# Fitting an antibody Fv to the B5 domain of phenylalanine–tRNA ligase

The target is the B5 domain of the phenylalanine–tRNA ligase beta subunit from Helicobacter pylori: LKDRTLTFQLEDITEILGLAVEKEKIQGILKNLGFKVSVKEPNSKPQILEVIAPNFRHDIKTIQDIAEEILRFVGIDNLVS

The starting binder is an antibody Fv: VH: QVQLQESGPGLVKPSETLSLTCTVSGFTNKYYSLHWVRQAPGKGLEWLGVITSLGFTFYNTPFTSRLTISVDTSKNQFSLKLSSVTAADTAVYYCARLAYGEGEHWGQGTLVTVSS VL: EIVLTQSPDFQSVTPKEKVTITCRASQSVSNYLHWYQQKPDQSPKLLIKHASTLESGIPSRFSGSGSGTDFTLTINSLEAEDAATYYCQQISSPSQTFGQGTKLEIK

Predicted starting complex, target first:
């Protein structure tokens, strides 16, 4: 079965979470979770992320699911740091 | 349409706990953040904290020891508790909800006065 | 803590004039800056999100620009109803902050 590709604006994550997370941190979090992450058109005005979720992640279907993963990690950081 | 309403006692004695409720209705998006903001009379806006739809909370740094934000999802009610209040905590308190695709909505605010 | 400093604190303005309000952040907030309008006895109203994106329903005479540490809200042709206090807000850090506000009055 095929990996799922999601494309979204960086700002959409901020709107879902109510919190800004730096682009590099988003990339790091998602790569550590097994996602492939790239920045499409890195000089574009709204920066666009492309995220490829492994096919065994049946729970990842929308940008909101990606935002949820990011928030879980950010919440853990606040507890440890 | 989304509606928010703050409620709670308008007068709180010094050293006691300020307790407010924000009741939210008319929303459809399950992914949101609920923020508390206050404004002392004649002063600017001060962000207090947020609770996300996943239950994570983040507080403004000076309030981390005194502030608790929580939710009762069965009632769609959000709570703010601020302990050990002083006159400096006198303000209008707002709740505000941000949700992707639904925009930003604010309650009308409720004045809380801290006085003996 | 990220401090936002607005300028000016107060401005008396004539209708139809162009008005510019600035917000300077103590450290970079990228484009994670919002602008709000608040009229007396009302809740704040979001005007501009992410530095330059006009919120739905906001008149096109409002615009925002900037990134990093220096941001500008512009009202191209002031209307009498624009008399209000304007706030910038950064959402770059988990501990969000507002600027101190800029009050606009007519005349």
């Amino acid at each position: 079965l095929k990996d799922r590709t999601l494309t979204f604006q960086l700002e959409d994550i901020t709107e879902i979470l109510g919190l800004a997370v730096e682009k590099e941190k988003i990339q790091g979090i998602l790569k550590n979770l097994g996602f492939k992450v790239s920045v499409k058109e890195p000089n574009s005005k709204p920066q666009i992320l492309e995220v490829i979720a492994p096919n065994f992640r049946h729970d990842i279907k929308t940008i909101q699911d990606i935002a949820e993963e990011i928030l879980r990690f950010v919440g853990i950081d606040n507890l440890v740091s | 349409q989304v509606q928010l309403q703050e409620s709670g006692p308008g007068l709180v004695k010094p050293s006691e706990t300020l307790s407010l409720t924000c009741t939210v209705s008319g929303f459809t998006n399950k992914y949101y953040s609920l923020h508390w903001v206050r404004q002392a009379p004649g002063k600017g806006l001060e962000w207090l904290g947020v609770i996300t739809s996943l239950g994570f909370t983040f507080y403004n740094t000076p309030f981390t020891s005194r502030l608790t934000i929580s939710v009762d999802t069965s009632k769609n009610q959000f709570s703010l508790k601020l302990s050990s209040v002083t006159a400096a905590d006198t303000a209008v308190y707002y709740c505000a909800r941000l949700a992707y695709g639904e925009g930003e909505h604010w309650g009308q605010g409720t004045l809380v006065t801290v006085s003996s | 803590e990220i401090v936002l400093t607005q300028s000016p604190d107060f401005q008396s303005v004539t209708p139809k004039e162009k008005v510019t309000i600035t917000c300077r952040a103590s450290q970079s907030v990228s484009n994670y800056l919002h602008w709000y309008q608040q009229k007396p006895d009302q809740s704040p109203k979001l005007l501009i999100k992410h530095a330059s994106t006009l919120e739905s329903g906001i008149p096109s005479r409002f615009s925002g620009s900037g990134s990093g540490t220096d941001f500008t809200l512009t009202i191209n042709s002031l209307e009498a109803e624009d008399a209000a206090t304007y706030y910038c807000q950064q959402i770059s850090s988990p501990s969000q902050t507002f600027g101190q506000g800029t009050k606009l009055e007519i005349k």

The site joins two stretches of the target. One runs from E11 along a helix into the G18–A20 loop. The other extends from D59 to L79 and is largely helical, with acidic D65, E68 and E69 followed by nonpolar L71 and V74. Initially, CDR-H2 lies mainly against the second stretch, while CDR-H3 and VL meet the first.

Binder residues are marked VH or VL and numbered sequentially along each chain; unmarked residues belong to the target. Each design is compared with the current lead, the best so far. All structures and binding effects are computed, so experiments might tell a different story.

## The VH loops

Think of VH L98→N as a large upgrade to predicted binding. The leucine in CDR-H3 has no lasting contact with the target, whereas asparagine hydrogen-bonds to the backbone of E15. An amide plausibly suits the end of this helix, where backbone groups can be left without partners. Elsewhere, VH F56 gains contact with I76 and VH Y100 forms a hydrogen bond to D12. This design becomes the current lead.

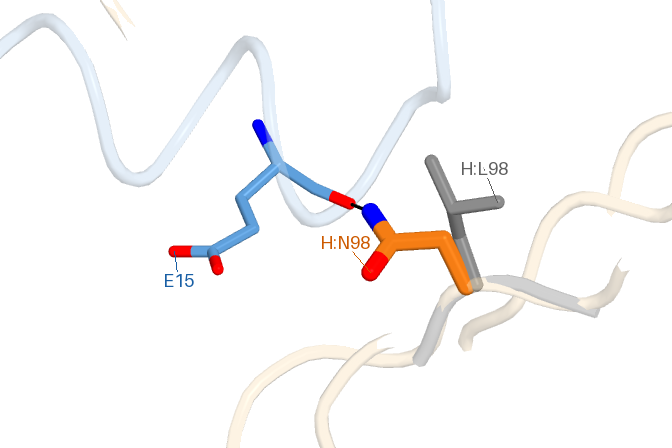
VH L98→N is shown with target E15, the old side chain in gray, the new one in orange and the target residue in blue. The close-ups each come from a single predicted structure, whose polar contacts are dashed; some don't hold up in repeat predictions, and the text doesn't count them.

Our model suggests that VH F56→I hinders recognition of the target. In CDR-H2, phenylalanine spreads across L71, R72, G75, I76 and L79, while isoleucine reaches only L71 and G75. The bond from VH Y100 to D12 also disappears. Both side chains are hydrophobic, so the breadth of the ring is probably what matters. Phenylalanine stays.

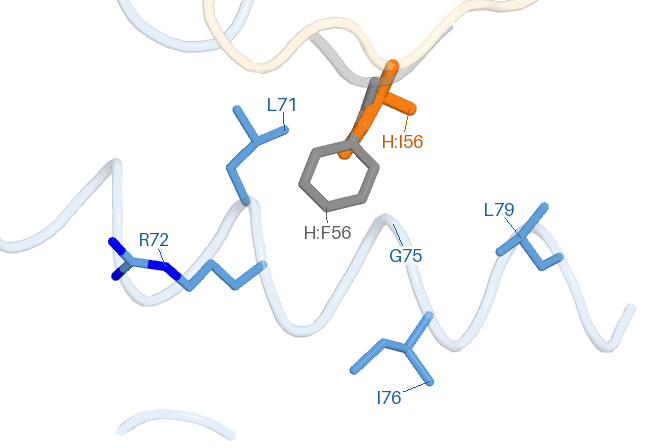
VH F56→I is shown with target L71, R72, G75, I76 and L79.

Under VH N98→F, the predicted affinity of this binder moves sharply downward. Phenylalanine's side chain cannot reproduce the hydrogen bond to the E15 backbone, and its rigid ring may fit poorly here. That is an inference, since the variant cannot be reliably placed on the target. The current lead keeps asparagine.

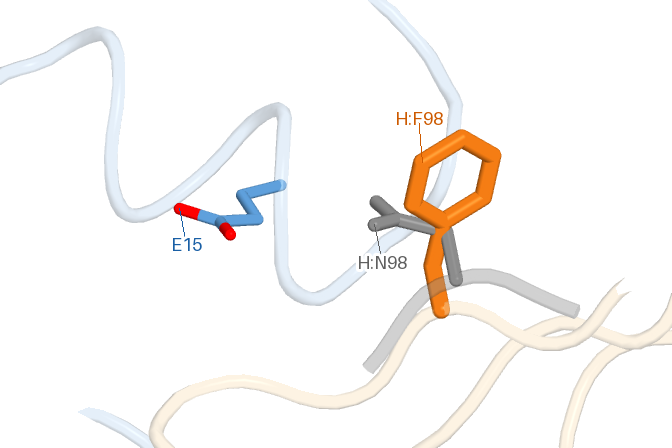
VH N98→F appears beside target E15.

Bottom line on VH S33→R: much poorer predicted binding. This CDR-H1 serine only grazes L17 and G18, and with arginine the model finds no convincing arrangement of the complex. A small residue close to the target's backbone may have little room to grow, even when it seems to contribute little. Serine is retained.

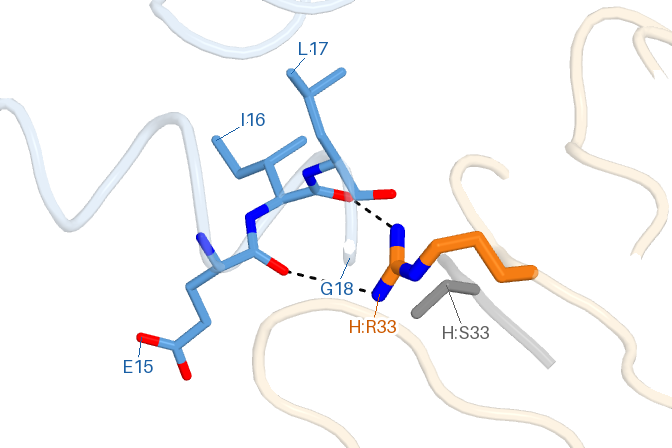
VH S33→R is drawn with target E15, I16, L17 and G18.

Let's talk about VH F58→S. It is predicted to hurt binding. The CDR-H2 ring rests against L19, V74 and N78, linking both stretches of the site, whereas serine holds no persistent contact. The binder shifts: VH T52 trades L71 for G18, VH F56 leaves R72 and I76 and picks up L19, and VL Y32 hydrogen-bonds to T14. These gains apparently fall short of replacing the ring, and the design is dropped.

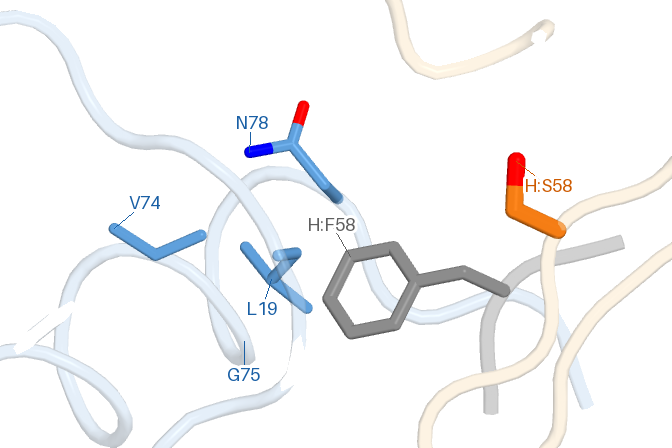
VH F58→S is shown with target L19, V74, G75 and N78.

Think of VH Y100→D as a major downgrade to modelled binding. The CDR-H3 tyrosine lies against D12 and I16 and hydrogen-bonds to D12. Aspartate removes that aromatic surface and would bring a negative charge close to an acidic residue. Either could be costly, but there is no trustworthy structure of the variant complex to inspect. Tyrosine stays.

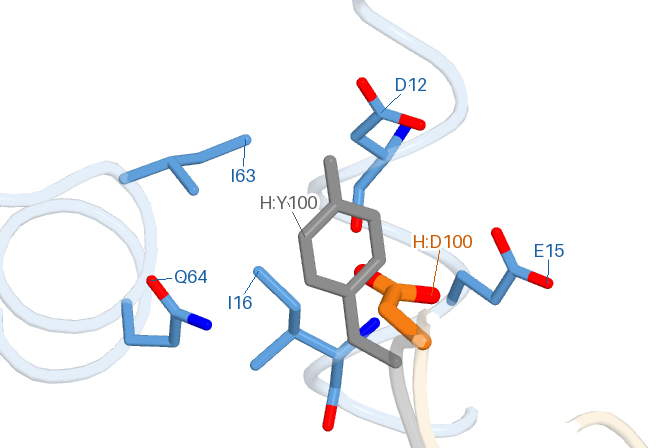
VH Y100→D is laid onto the earlier design's pose, with target D12, E15, I16, I63 and Q64.

Our model suggests that VH F58→I strongly hinders recognition of the target. The ring's contacts with L19, V74 and N78 give way to a faint touch on L79. Although VL Y32 gains a hydrogen bond to the V21 backbone, VH T52 loses L71, VH F56 loses R72, and VL I91 loses its backbone bond to A20. Hydrophobicity alone seems insufficient here, as a branched side chain does not stand in for a flat ring. The current lead is unchanged.

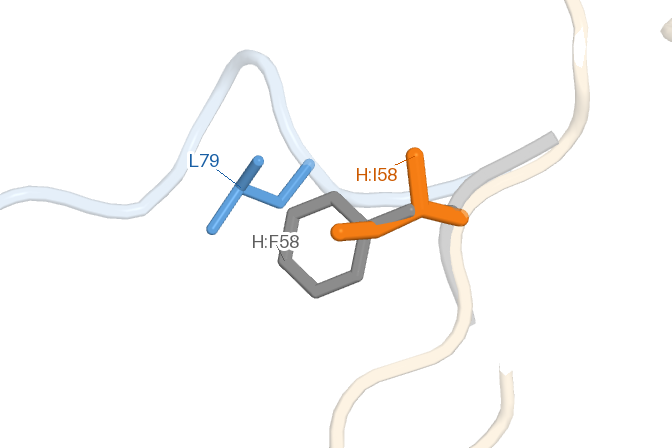
VH F58→I is shown near target L79, with the old binder laid onto the new pose.

## The VL edge near E11

Under VL N31→S, predicted affinity hardly moves. The CDR-L1 asparagine hydrogen-bonds to E11, and serine gives up that contact, while VH Y100 gains one with Q64. The bond may be worth little, as is common where water competes for polar groups, or the new contact may offset it. The replacement is not carried forward.

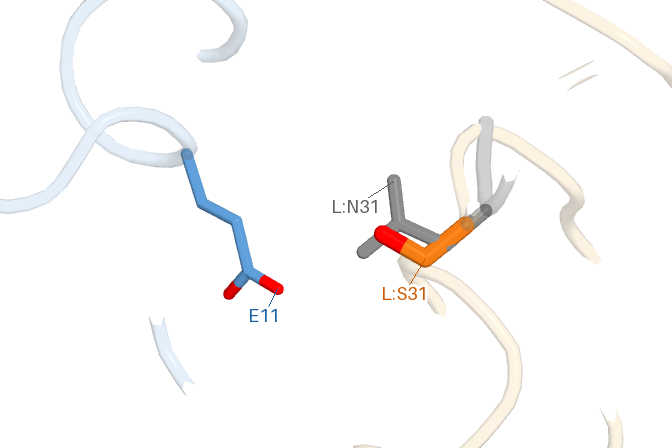
VL N31→S appears beside target E11.

Bottom line on VL H50→L: far poorer binding is expected. The CDR-L2 histidine sits against E11, and the leucine variant has no dependable placement on the target. A flat, polar ring presumably suits this acidic surface better than a branched hydrocarbon does, and histidine stays. Notice that two residues touching the same glutamate can respond very differently to replacement.

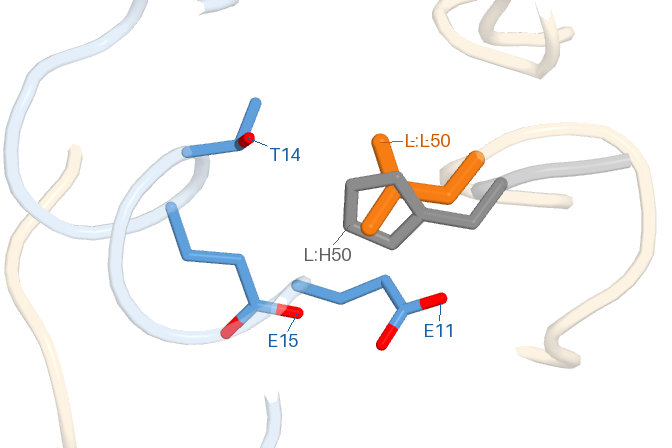
VL H50→L is drawn with target E11, T14 and E15.

## The acidic helices and the G18–A20 loop

Let's talk about VH L54→R/VH G101→K/VL T53→K. Together they help predicted binding. Leucine at VH 54 touches L71, whereas arginine forms salt bridges with D59, D65 and E69 and hydrogen-bonds to the D59 backbone. It also lies against E68 and bonds to it through its own backbone. VH K101 adds a bond from its backbone to E15, where glycine had no regular partner. Neither residue at VL 53 engages the target consistently.

The binder also shifts. VH S33 now meets L17 and bonds to the I16 and L17 backbones, while VH F56 loses G75 and I76, and VH F58 loses L19. Matching arginine to the acidic patch is an attractive explanation, but this design cannot apportion credit. All three replacements enter the current lead.

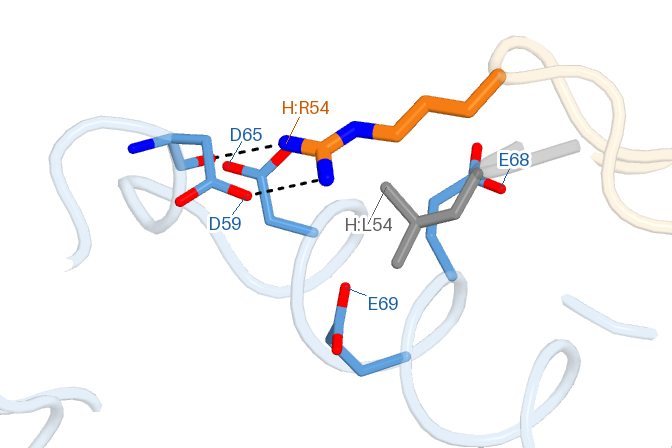
VH L54→R is shown with target D59, D65, E68 and E69, with the old binder laid onto the new pose.

Think of VL I91→W as a large downgrade to predicted binding. In CDR-L3, isoleucine touches L19 and shares a backbone-to-backbone hydrogen bond with A20. Tryptophan keeps both and adds packing against T14 and A20, so the contacts do not explain the loss. Its bulk may be hard to accommodate. Isoleucine is retained.

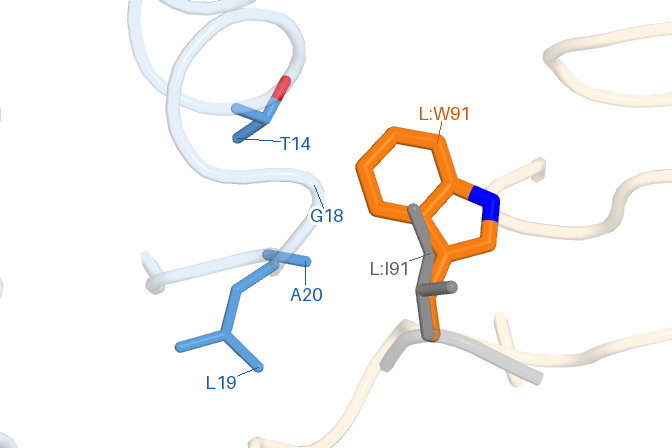
VL I91→W is drawn with target T14, G18, L19 and A20.

Our model suggests that VH K30→Q/VH N98→R/VH A99→N leaves recognition about the same. VH 30 only brushes Q64 before and after, as VH 99 does E15. VH N98, which in the current lead merely skims E15, I16 and G18, becomes an arginine resting on G18. VL Y32 gains T14, VL I91 gains G18 and VL K49 forms a salt bridge with E15, while VH K101 loses its bond to E15. A long polar residue thus seems tolerable at VH 98, at least in this company. None of these replacements is kept.

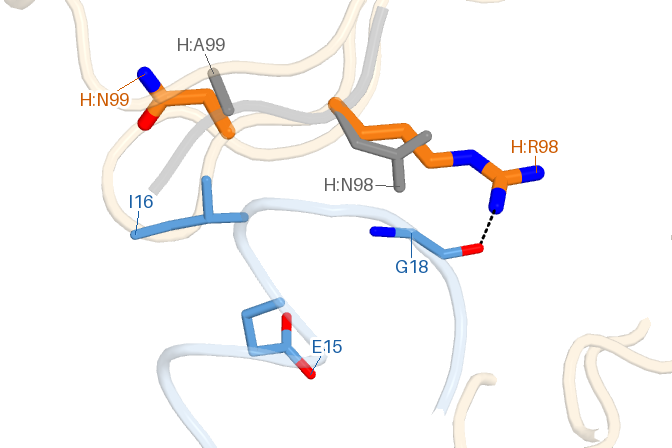
VH N98→R/VH A99→N is shown with target E15, I16 and G18.

## CDR-H2 and the neighbouring loops

Under VH F58→Y, the computed affinity moves upward. Both rings lie against V74 and N78, so the contacts offer no clear reason. Tyrosine preserves the aromatic shape that serine and isoleucine lack, and its hydroxyl may suit a partly exposed position, though no new hydrogen bond appears. This design becomes the current lead.

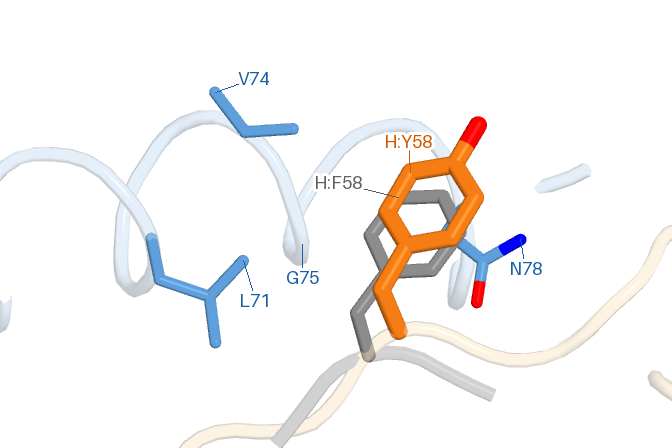
VH F58→Y appears with target L71, V74, G75 and N78.

Bottom line on VH R54→H: much poorer modelled binding. In the current lead, arginine retains its salt bridge to D65 and its contacts with E68. Histidine still touches and hydrogen-bonds to E68, but the bridge is gone, as is the bond from the VH S53 backbone to E68. Histidine is shorter and mostly uncharged, which suggests that reach and positive charge matter here. Arginine stays.

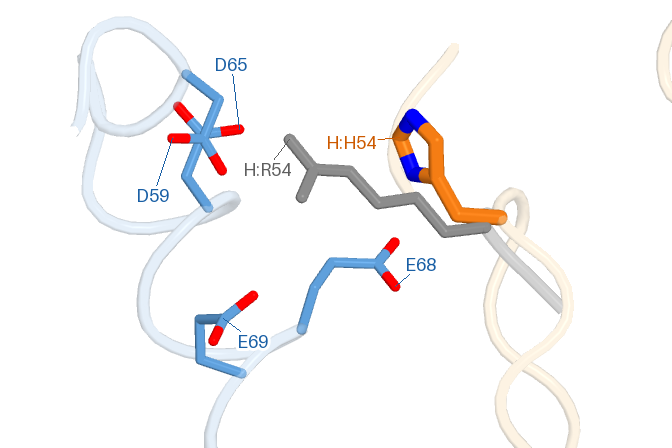
VH R54→H is drawn with target D59, D65, E68 and E69.

Let's talk about VL I91→F/VL S92→F/VL P94→I. This set is predicted to hurt binding badly. VL F91 keeps L19 and the A20 backbone bond while adding T14, and VL 92 remains only marginally in touch with A20. VL I94 settles against L19 and V74, which proline only grazes. Meanwhile, the VH S53 bond to E68 is lost. An aromatic residue at VL 91 again accompanies a loss, but the second ring or the removal of a loop-stiffening proline could also be responsible. The design is set aside.

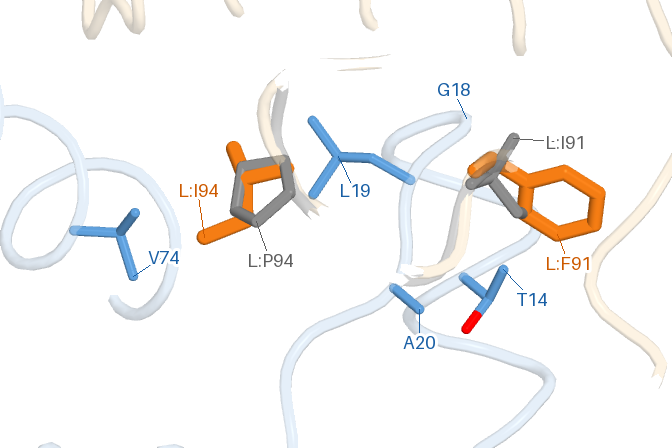
VL I91→F/VL P94→I is shown with target T14, G18, L19, A20 and V74.

Think of VH S33→T/VH Y59→R/VH N98→E as a severe downgrade to expected binding. In the current lead, VH S33 bonds to the I16 and L17 backbones, the VH Y59 backbone bonds to N78, and VH N98 rests on G18. The variant yields no credible complex for comparison. Threonine's extra methyl may crowd the helix end, and glutamate may be repelled by E15, but none of the three replacements can be singled out. The current lead stands.

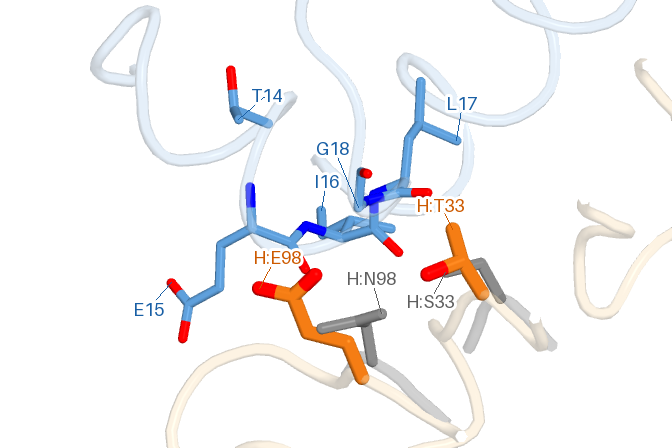
VH S33→T/VH N98→E is laid onto the earlier design's pose, with target T14, E15, I16, L17 and G18.

## The whole interface

The best design overall carries VH L54→R/VH F58→Y/VH L98→N/VH G101→K/VL T53→K. It is predicted to bind far better than the starting Fv, and its interface is modelled with confidence.

Its sequence is: VH: QVQLQESGPGLVKPSETLSLTCTVSGFTNKYYSLHWVRQAPGKGLEWLGVITSRGFTYYNTPFTSRLTISVDTSKNQFSLKLSSVTAADTAVYYCARNAYKEGEHWGQGTLVTVSS VL: EIVLTQSPDFQSVTPKEKVTITCRASQSVSNYLHWYQQKPDQSPKLLIKHASKLESGIPSRFSGSGSGTDFTLTINSLEAEDAATYYCQQISSPSQTFGQGTKLEIK

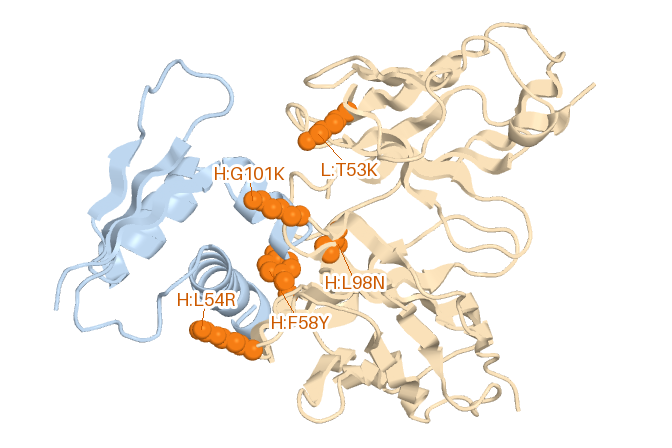
The final complex shows the target in pale blue and the binder in pale orange, with side chains that differ from the start as orange spheres.

Along the target's D59–L79 stretch, the predictions favor a long, positive side chain at VH 54, facing D65, and aromatic rings at VH 56 and VH 58, covering L71, R72, V74 and N78. Tyrosine is the best residue tried at VH 58.

Around E15–G18, they favor small polar residues, with serine at VH 33 and asparagine at VH 98, though arginine is tolerated at the latter in one combination. VH H35 and VL Q96, both untested, also bond to the backbone here. Around this core, the preferred residues are tyrosine at VH 100, histidine at VL 50 and isoleucine at VL 91. The separate value of the two added lysines is unknown.

The predictions argue against removing the rings at VH 56, VH 58, VH 100 or VL 50, enlarging VH 33, putting aromatic bulk at VH 98 or VL 91, and bringing acidic side chains toward D12 and E15.